# Reshaping an antibody interface against ZapC

The target is cell division protein ZapC from *Idiomarina loihiensis*.

Target sequence: MESESHWLWLFNTESGKLSVKLSDTDVFDTPYKPSQLVNIHFNEQMMDIEDATTFQIVSETLEAYPADKMPCAPQNAALNATAWCRFGRPQMPQSWHFQKSDISEWPLERRLCELNSGFDQGLFLILDTDDEFATCLLLSEGMQLSAIKSLRQYHVIKVTLNRLLPATVDLALSAQSNWGQQLA

Starting antibody Fv: VH: QVQLVQSGAEVKKPGASVKLSCKASGYTFTEYYINWVRQAPGKGLEWIARIYPGSGSTYYNEKFKGRATLTADKSTSTAYMQLSSLRSEDTAVYFCARDLPAYWLKGYFDYWGQGTTVTVSS VL: DIVMTQSPSSLSASVGDRVTITCKASQGISSYVAWYQQKPGKAPKALIYSASTLQSGVPDRFTGSGSGTDFTLTISSLQPEDFADYFCQQHNSYPLTFGGGTKVEIK

The predicted pose of the binder on its target:
């Protein structure tokens, strides 16, 4: 993976668009509106070491999954995750959209989860957890939350831990590993 | 300047309890996890537990669950670990350590206290 | 629990030598690896996090690399102050676990 040291945050005050300049000819647009963001008083600024580290570790975490099991390119998810970790406005919990689970705590190694609205079940990247809540970024292309509301890809929602489900892709990989271990 | 200053050495008999302190300065105490790690003589490092002083939330290594109790006093910026039912194999240097607030760096320790020696002998 | 197997357990080297220490995880841990230096009677000092990111104030002769299960710490030109014990640590999952350590001694 090439170094991210030359990548720039761009913010267009007229359009309200937050972007990453990857090269002279390649710009990645985030889907976030200014109302979802903080600390956006700049036209252009360098990604710092924390941003580059977040991008790297999220990319590598997602790249461990088979590409045909992921609903998005790992790099796109990592760029949006990095943007949200740096500039995302703190969220109020919106757990009421989702069905409860039996979970009261969430293991650190589970970086992916699923949420079930009763209308849809989507795959999410966890951006943060504490003892009550998880902040989740939608990886699936979209997710219906109610009869009239949907969540778009890469958008972020905060829920209580008792809404989290194990990701199907993690359960499949665990079953694969156990089968291999049994043969040894 | 970030500092974690730990309490002095302890000598205990088997079956006793010990309560260690870790006073933090140079940063906002309630915004970072405090972890406890021990090192027996000539041995490697072993993680015990962590606490988030902002909420009091704790998480324990199963090996120590039931014997270790973490607390924090926000007013003095001090974290505590009590270890009960001491045995000779609990003889070690006990460190407190801070991890970074970023989710992706949970469990990485950027600053360590100087350590407290606990000796358990009959 | 994730076992971190570190090698060698000790090595002897001269000032100016290139030193490589390896650490192998018992399962995939992406880049959730840190490296620490510990001198006798002292607390560990952070060197590297996220497998390859250098902690502030650490000389650039220290290099971390690897992803998945195999990780290395390299000291490109050993200095007198680098004779110490070195530990890898995974922060992928609880419980947090450390490698057994590598003692780097002066020859």
């Amino acid at each position: 993976m090439e170094s991210e040291s030359h990548w720039l945050w761009l913010f267009n005050t007229e359009s309200g668009k937050l972007s990453v300049k990857l090269s002279d000819t390649d710009v990645f647009d985030t889907p976030y509106k200014p109302s979802q963001l903080v600390n956006i008083h700049f036209n252009e600024q360098m990604m710092d070491i924390e941003d580059a580290t977040t991008f790297q570790i999220v990319s590598e975490t997602l790249e461990a999954y088979p590409a045909d099991k992921m609903p998005c390119a790992p790099q796109n998810a990592a760029l949006n995750a990095t943007a949200w970790c740096r500039f995302g406005r703190p969220q109020m919990p919106q757990s009421w959209h989702f069905q409860k689970s039996d979970i009261s705590e969430w293991p650190l190694e589970r970086r992916l989860c699923e949420l079930n609205s009763g209308f849809d079940q989507g795959l999410f990247l966890i951006l943060d957890t504490d003892d009550e809540f998880a902040t989740c970024l939608l990886l699936s292309e979209g997710m219906q939350l109610s009869a009239i509301k949907s969540l778009r890809q890469y958008h972020v929602i905060k829920v209580t831990l008792n809404r989290l489900l194990p990701a199907t892709v993690d359960l499949a990989l665990s079953a694969q590993s156990n089968w291999g271990q049994q043969l040894a | 300047q970030v500092q974690l200053v730990q309490s002095g050495a302890e000598v205990k008999k088997p079956g006793a309890s010990v309560k260690l302190s870790c006073k933090a300065s140079g940063y906002t105490f309630t915004e970072y996890y405090i972890n406890w790690v021990r090192q027996a003589p000539g041995k490697g490092l072993e993680w015990i537990a962590r606490i988030y002083p902002g909420s009091g939330s704790t998480y324990y290594n199963e090996k120590f669950k039931g014997r270790a109790t973490l607390t924090a006093d926000k007013s003095t910026s001090t974290a505590y670990m009590q270890l009960s039912s001491l045995r000779s194999e609990d003889t070690a240097v006990y460190f407190c350590a801070r991890d970074l607030p970023a989710y992706w760096l949970k469990g990485y320790f950027d600053y360590w206290g100087q350590g407290t020696t606990v000796t358990v002998s009959s | 629990d994730i076992v971190m197997t570190q090698s060698p357990s000790s090595l002897s080297a001269s000032v100016g030598d290139r030193v490589t220490i390896t650490c192998k995880a018992s399962q995939g841990i992406s880049s959730y690896v840190a490296w620490y230096q510990q001198k006798p009677g002292k607390a560990p000092k952070a060197l590297i996090y996220s497998a390859s990111t250098l902690q502030s104030g650490v000389p650039d002769r220290f290099t971390g690399s690897g992803s998945g299960t195999d990780f290395t710490l390299t000291i490109s030109s050993l200095q007198p102050e680098d004779f110490a014990d070195y530990f890898c640590q995974q922060h992928n999952s609880y419980p947090l676990t450390f490698g057994g350590g590598t003692k780097v001694e002066i020859k």

All structures and outcomes here are computed predictions, and none has been measured at the bench.

## The CDR3 loops

The first variant puts threonine in place of heavy Leu100 and phenylalanine in place of heavy Leu105, numbering sequentially along each chain. Neither CDR-H3 leucine has a steady contact with ZapC. Computed binding goes down sharply from the starting design. The antibody can no longer be placed reliably on the target, so contacts cannot show which swap is responsible.

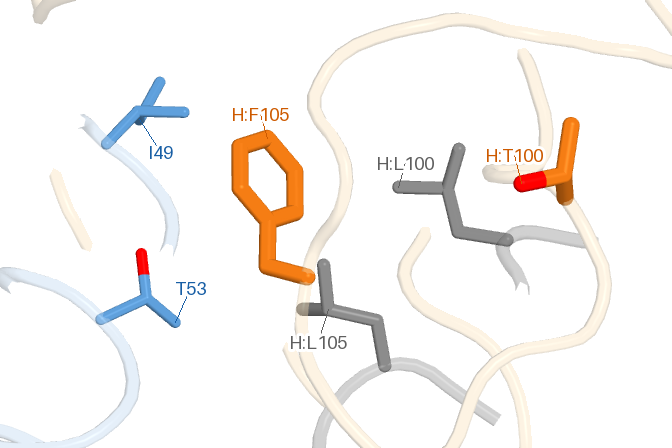
Phenylalanine at heavy 105 and threonine at heavy 100, with ZapC Ile49 and Thr53; old side chains are gray, new ones orange and target residues blue. Each close-up shows one of several predicted models, with close polar atoms joined by dashes; the text follows the consensus of the predictions, so the two can differ.

Serine in place of heavy Leu100 changes only one of those idle leucines. This variant slightly underperforms in silico. Ser100 makes no lasting contact either, so the cost may lie in how the loop supports itself.

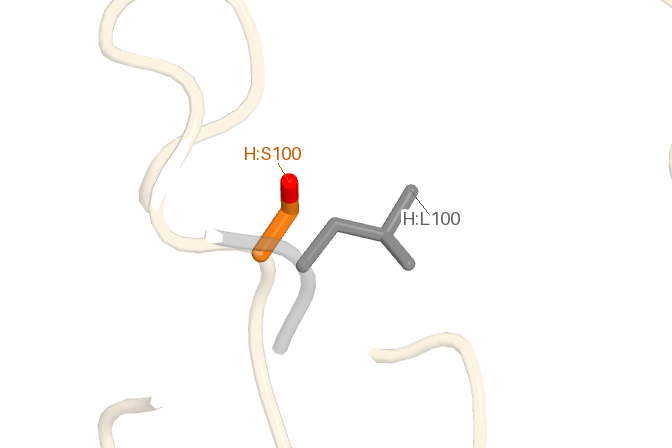
Serine in place of heavy Leu100, with no target residue near enough to draw.

Next comes tyrosine in place of heavy Lys106, which rests against ZapC Leu108 and hydrogen-bonds to the backbone and side chain of ZapC Thr129. The swap is predicted to be severely damaging, and no dependable binding geometry emerges. A rigid, neutral ring is probably a poor substitute for a flexible, positive hydrogen-bond donor here.

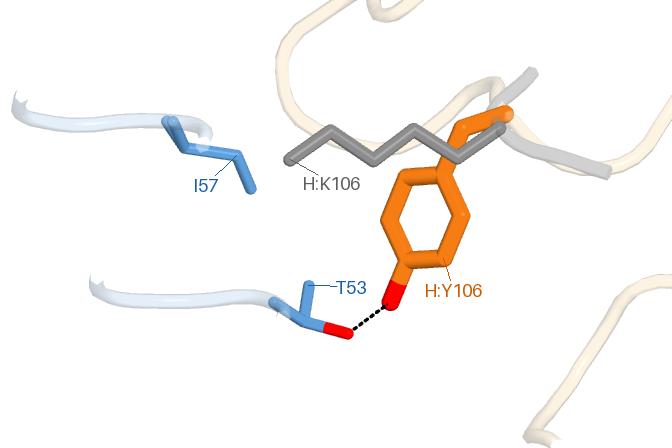
Tyrosine at heavy 106 with ZapC Thr53 and Ile57, the old binder overlaid on the new pose.

Threonine in place of heavy Leu100 returns, now with tyrosine in place of heavy Leu105, again replacing leucines without steady partners. The pair probably comes out behind in the prediction. Yet Tyr105 lies against ZapC Thr53 and hydrogen-bonds to the target's Thr54 and Glu50 backbone. Light Ser50 also meets ZapC Ile57, while light Tyr32 loses its hydrogen bond to ZapC Thr61. Added contacts do not guarantee a better design.

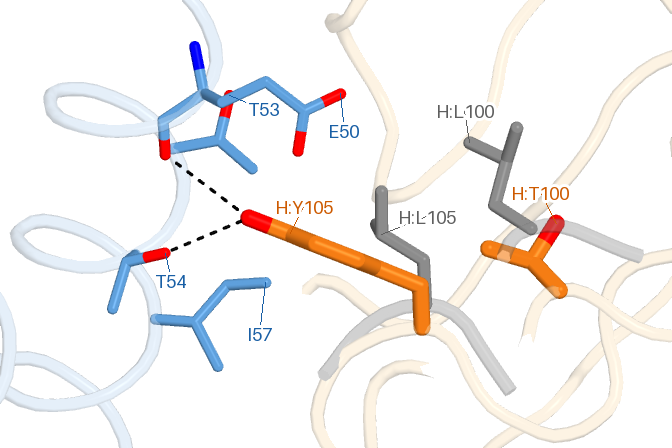
Tyrosine at heavy 105 and threonine at heavy 100, with ZapC Glu50, Thr53, Thr54 and Ile57.

Another variant combines threonine in place of heavy Leu100, tyrosine in place of light His91 and arginine in place of light Ser93. The leucine has no steady partner, the histidine grazes ZapC Leu108 and Arg111, and the serine sits against ZapC Glu109. The modelled interface deteriorates greatly, leaving no trustworthy pose. Larger side chains may crowd CDR-L3, but no swap can be singled out.

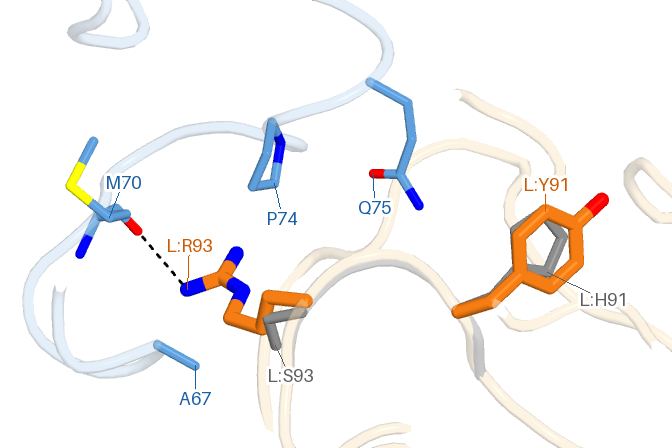
Arginine at light 93 and tyrosine at light 91 with ZapC Ala67, Met70, Pro74 and Gln75, the old binder overlaid on the new pose.

The starting design, still the current lead, now receives arginine in place of both heavy Ala102 and heavy Lys106. The alanine has no regular contact, while the lysine touches ZapC Leu108 and Thr129. Computed binding goes up, and both swaps are carried forward.

Arg102 forms a salt bridge with ZapC Asp51, hydrogen-bonds to the target's Thr54 and Glu50 backbone, and lies along its Glu50, Thr54 and Cys85. This acidic helix plausibly suits a long, positive side chain, despite ZapC Arg86 nearby. Arg106 keeps the bond to the ZapC Thr129 backbone and pairs with ZapC Asp128. Heavy Tyr103 and Trp104 gain hydrogen bonds to the target backbone at Leu108 and Ile126, respectively, although light Tyr32 loses its bond to ZapC Thr61. Because the arginines arrive together, their contributions cannot be separated.

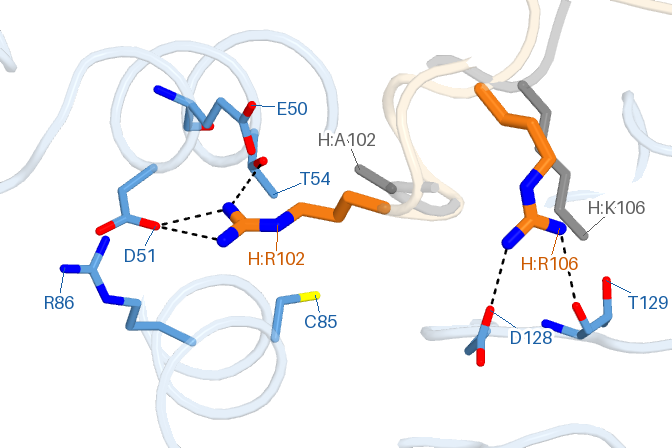
Arginines at heavy 102 and 106, with ZapC Glu50, Asp51, Thr54, Cys85, Arg86, Asp128 and Thr129.

## CDR-H2 and the target loop around Asp131

Glutamine in place of heavy Tyr52 replaces a ring that does not consistently touch ZapC. The variant comes out slightly ahead in the prediction and becomes the current lead. Gln52 has no steady partner either, so the contacts leave this gain unexplained.

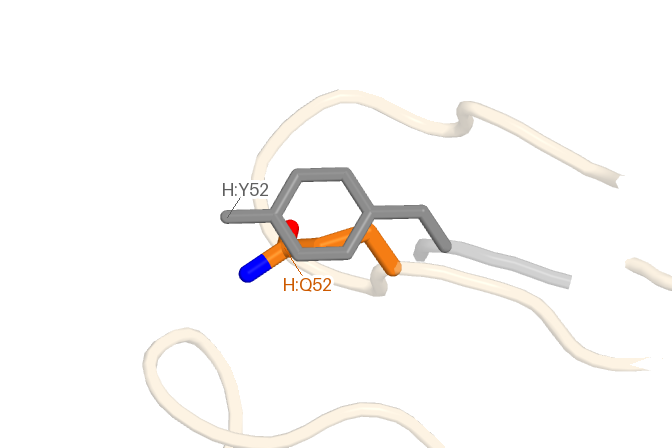
Glutamine in place of heavy Tyr52, with no target residue near enough to draw.

The next variant has serine in place of heavy Gly54, tyrosine in place of heavy Ser57 and glutamine in place of light Lys24. Of the old residues, only Ser57 engages ZapC, by a hydrogen bond to Asp131. The combination underperforms badly in silico. Tyr57 leans on ZapC Asp131, which also pairs with heavy Arg50. Over in CDR-H3, heavy Arg102 shifts its salt bridge from ZapC Asp51 to Glu50 and loses its hydrogen bonds to that helix. Perhaps removing the flexible glycine alters how the antibody sits, though that swap is never tested alone.

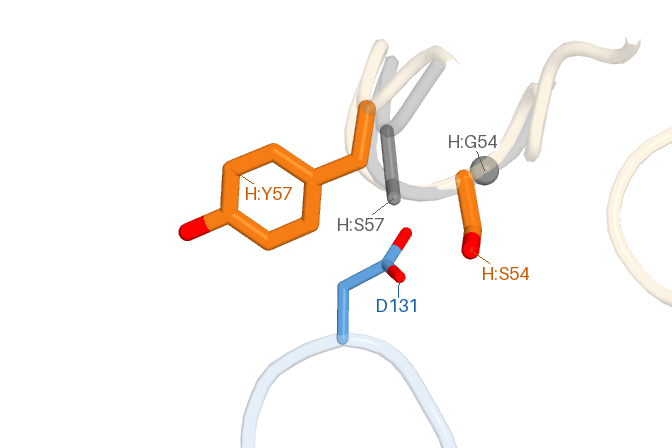
Tyrosine at heavy 57 and serine at heavy 54 with ZapC Asp131, the old binder overlaid on the new pose.

Arginine in place of heavy Ser55 lengthens a side chain with no stable target contact. The swap is predicted to be tolerated, without benefit, and the current lead stands. Arg55 forms a salt bridge with ZapC Asp130 but approaches the positive ZapC Lys158, and heavy Ser57 loses its hydrogen bond to ZapC Asp131. These effects may cancel.

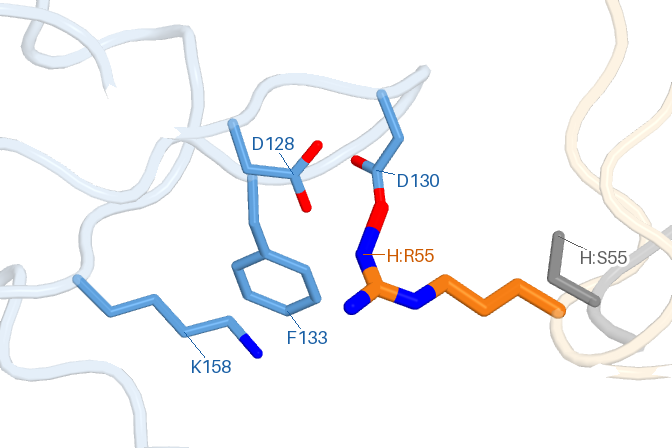
Arginine at heavy 55, with ZapC Asp128, Asp130, Phe133 and Lys158.

Lysine in place of heavy Gln52 is then paired with arginine in place of heavy Ser55; neither old residue holds on to ZapC. Computed binding hardly moves, and neither swap is kept. Lys52 finds no partner, while Arg55 pairs with ZapC Glu132 and heavy Arg50 with ZapC Asp131. Such salt bridges may only repay the cost of stripping water from the charges.

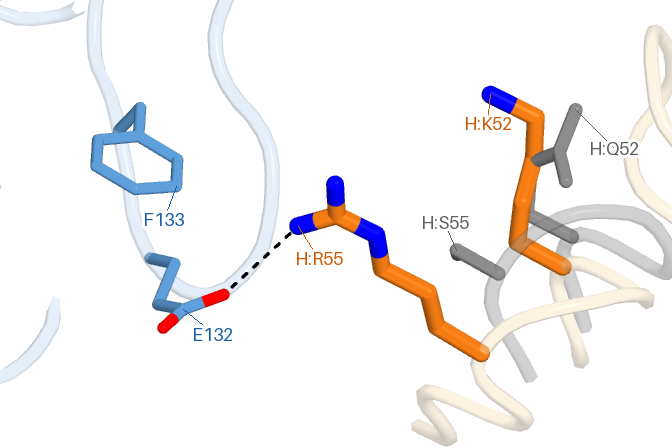
Arginine at heavy 55 and lysine at heavy 52, with ZapC Glu132 and Phe133.

Tyrosine in place of heavy Ser57, on its own, removes the serine that hydrogen-bonds to ZapC Asp131. The variant draws level in the prediction and is not adopted. The ring covers ZapC Asp131 and Glu132 and hydrogen-bonds to the latter, apparently an even trade. Tyr57 alone therefore does not explain the large loss seen alongside heavy Ser54 and light Gln24.

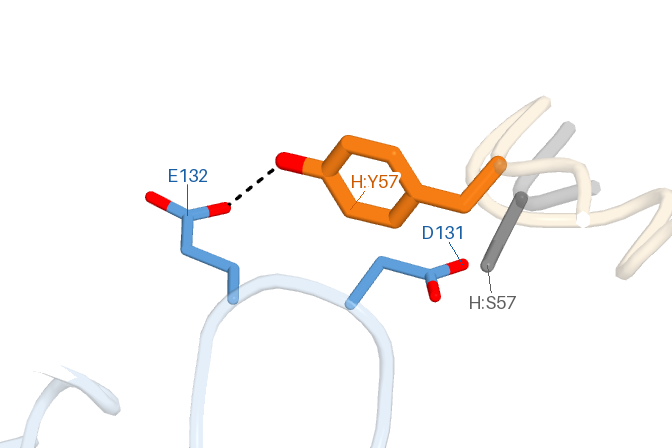
Tyrosine at heavy 57, with ZapC Asp131 and Glu132.

Arginine in place of heavy Ser55 and tyrosine in place of heavy Ser57 now join tyrosine in place of light Gln55. Among the old residues, the only steady contact is again Ser57's bond to ZapC Asp131. The modelled interface fares about the same, leaving the current lead unchanged. Heavy Arg55 pairs with ZapC Glu132, and heavy Tyr57 spreads across ZapC Asp130 to Glu132. Light Tyr55 finds no partner, and light Tyr49 slips off ZapC Thr53, possibly offsetting any gain.

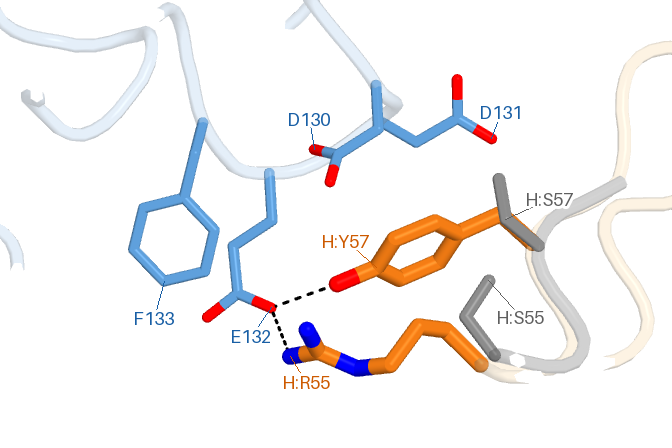
Tyrosine at heavy 57 and arginine at heavy 55, with ZapC Asp130, Asp131, Glu132 and Phe133.

A related variant takes arginine in place of heavy Ser55, tyrosine in place of heavy Ser57 and threonine in place of heavy Leu100. In the current lead, Ser55 is unengaged, Ser57 bonds to ZapC Asp131 and Leu100 just brushes ZapC Glu50. The set is predicted to be slightly advantageous, and all three swaps are kept. Arg55 and Tyr57 meet the acidic loop as in the preceding variant, but light Tyr49 stays on ZapC Thr53. Thr100 only skims ZapC Glu50, and it appeared earlier in unfavorable combinations, so the gain is best credited to the whole set.

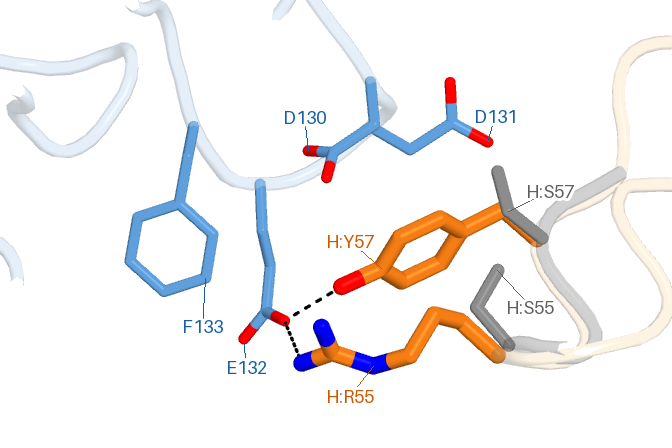
The swaps to tyrosine at heavy 57 and arginine at heavy 55, beside ZapC Asp130 through Phe133.

## CDR-H3 and the target helix around Asp51

Lysine in place of heavy Arg102 comes with threonine in place of heavy Leu105. The arginine bonds to ZapC Glu50, Asp51 and Thr54, and the leucine by now rests on ZapC Glu50 and Thr53. Computed binding goes down, and both swaps are dropped. Lys102 merely grazes ZapC Glu50 and Cys85, and Thr105 scarcely reaches ZapC Thr53. Lysine keeps the charge but lacks arginine's broad array of hydrogen-bond donors, while threonine offers less nonpolar surface than leucine. Either could account for the loss.

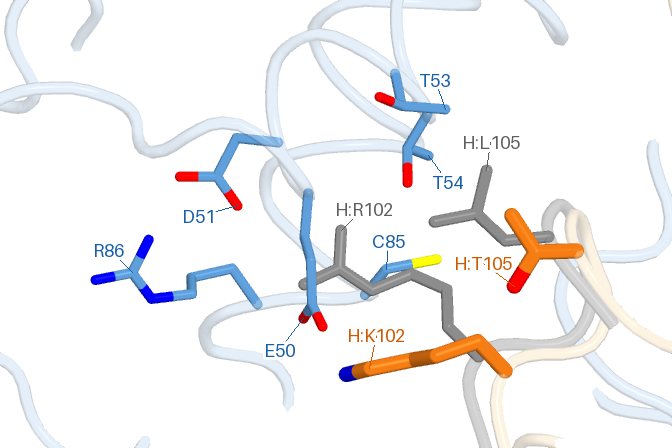
Lysine at heavy 102 and threonine at heavy 105, with ZapC Glu50, Asp51, Thr53, Thr54, Cys85 and Arg86.

## The whole interface

The best design overall carries heavy Gln52, Arg55, Tyr57, Thr100, Arg102 and Arg106, with the light chain unchanged. It far outperforms the start in silico, and its interface is modelled with confidence.

Final sequence: VH: QVQLVQSGAEVKKPGASVKLSCKASGYTFTEYYINWVRQAPGKGLEWIARIQPGRGYTYYNEKFKGRATLTADKSTSTAYMQLSSLRSEDTAVYFCARDTPRYWLRGYFDYWGQGTTVTVSS VL: DIVMTQSPSSLSASVGDRVTITCKASQGISSYVAWYQQKPGKAPKALIYSASTLQSGVPDRFTGSGSGTDFTLTISSLQPEDFADYFCQQHNSYPLTFGGGTKVEIK

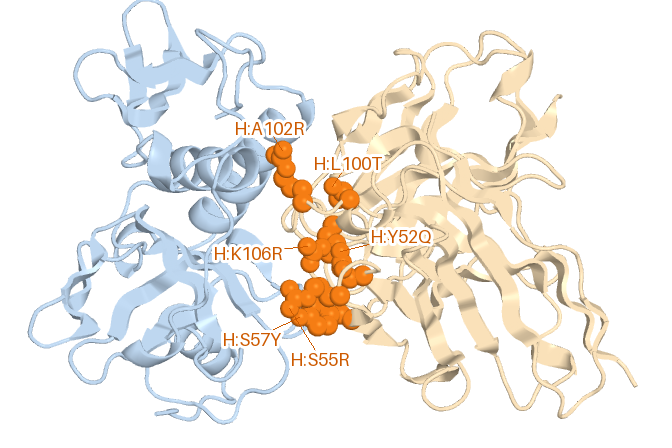
The final complex, with ZapC pale blue, the antibody pale orange and side chains that differ from the start as orange spheres.

The predictions favor an aromatic center flanked by positive charges. Heavy Tyr103 lies against ZapC Leu108, Arg111 and the Ile126–Asp128 strand, while heavy Trp104 covers a largely hydrophobic patch including ZapC Ile57, Val58, Leu125 and Leu127. Light Tyr32, Tyr49 and Tyr94 add packing, though none of these aromatics is ever varied.

On the flanks, the predictions favor arginines at heavy 102 and 106, facing ZapC Asp51 and Asp128, with leucine retained at heavy 105. Smaller predicted gains come from glutamine at heavy 52, and from heavy Arg55 and Tyr57 on the acidic loop when accompanied by heavy Thr100.

They disfavor tyrosine at heavy 106 and, mildly, serine at heavy 100. Evidence from combinations also cautions against lysine at heavy 102, replacing heavy Leu105 or Gly54, and enlarging light 91 and 93. Extra positive charge in CDR-H2 brings no predicted gain by itself, even when it forms a salt bridge.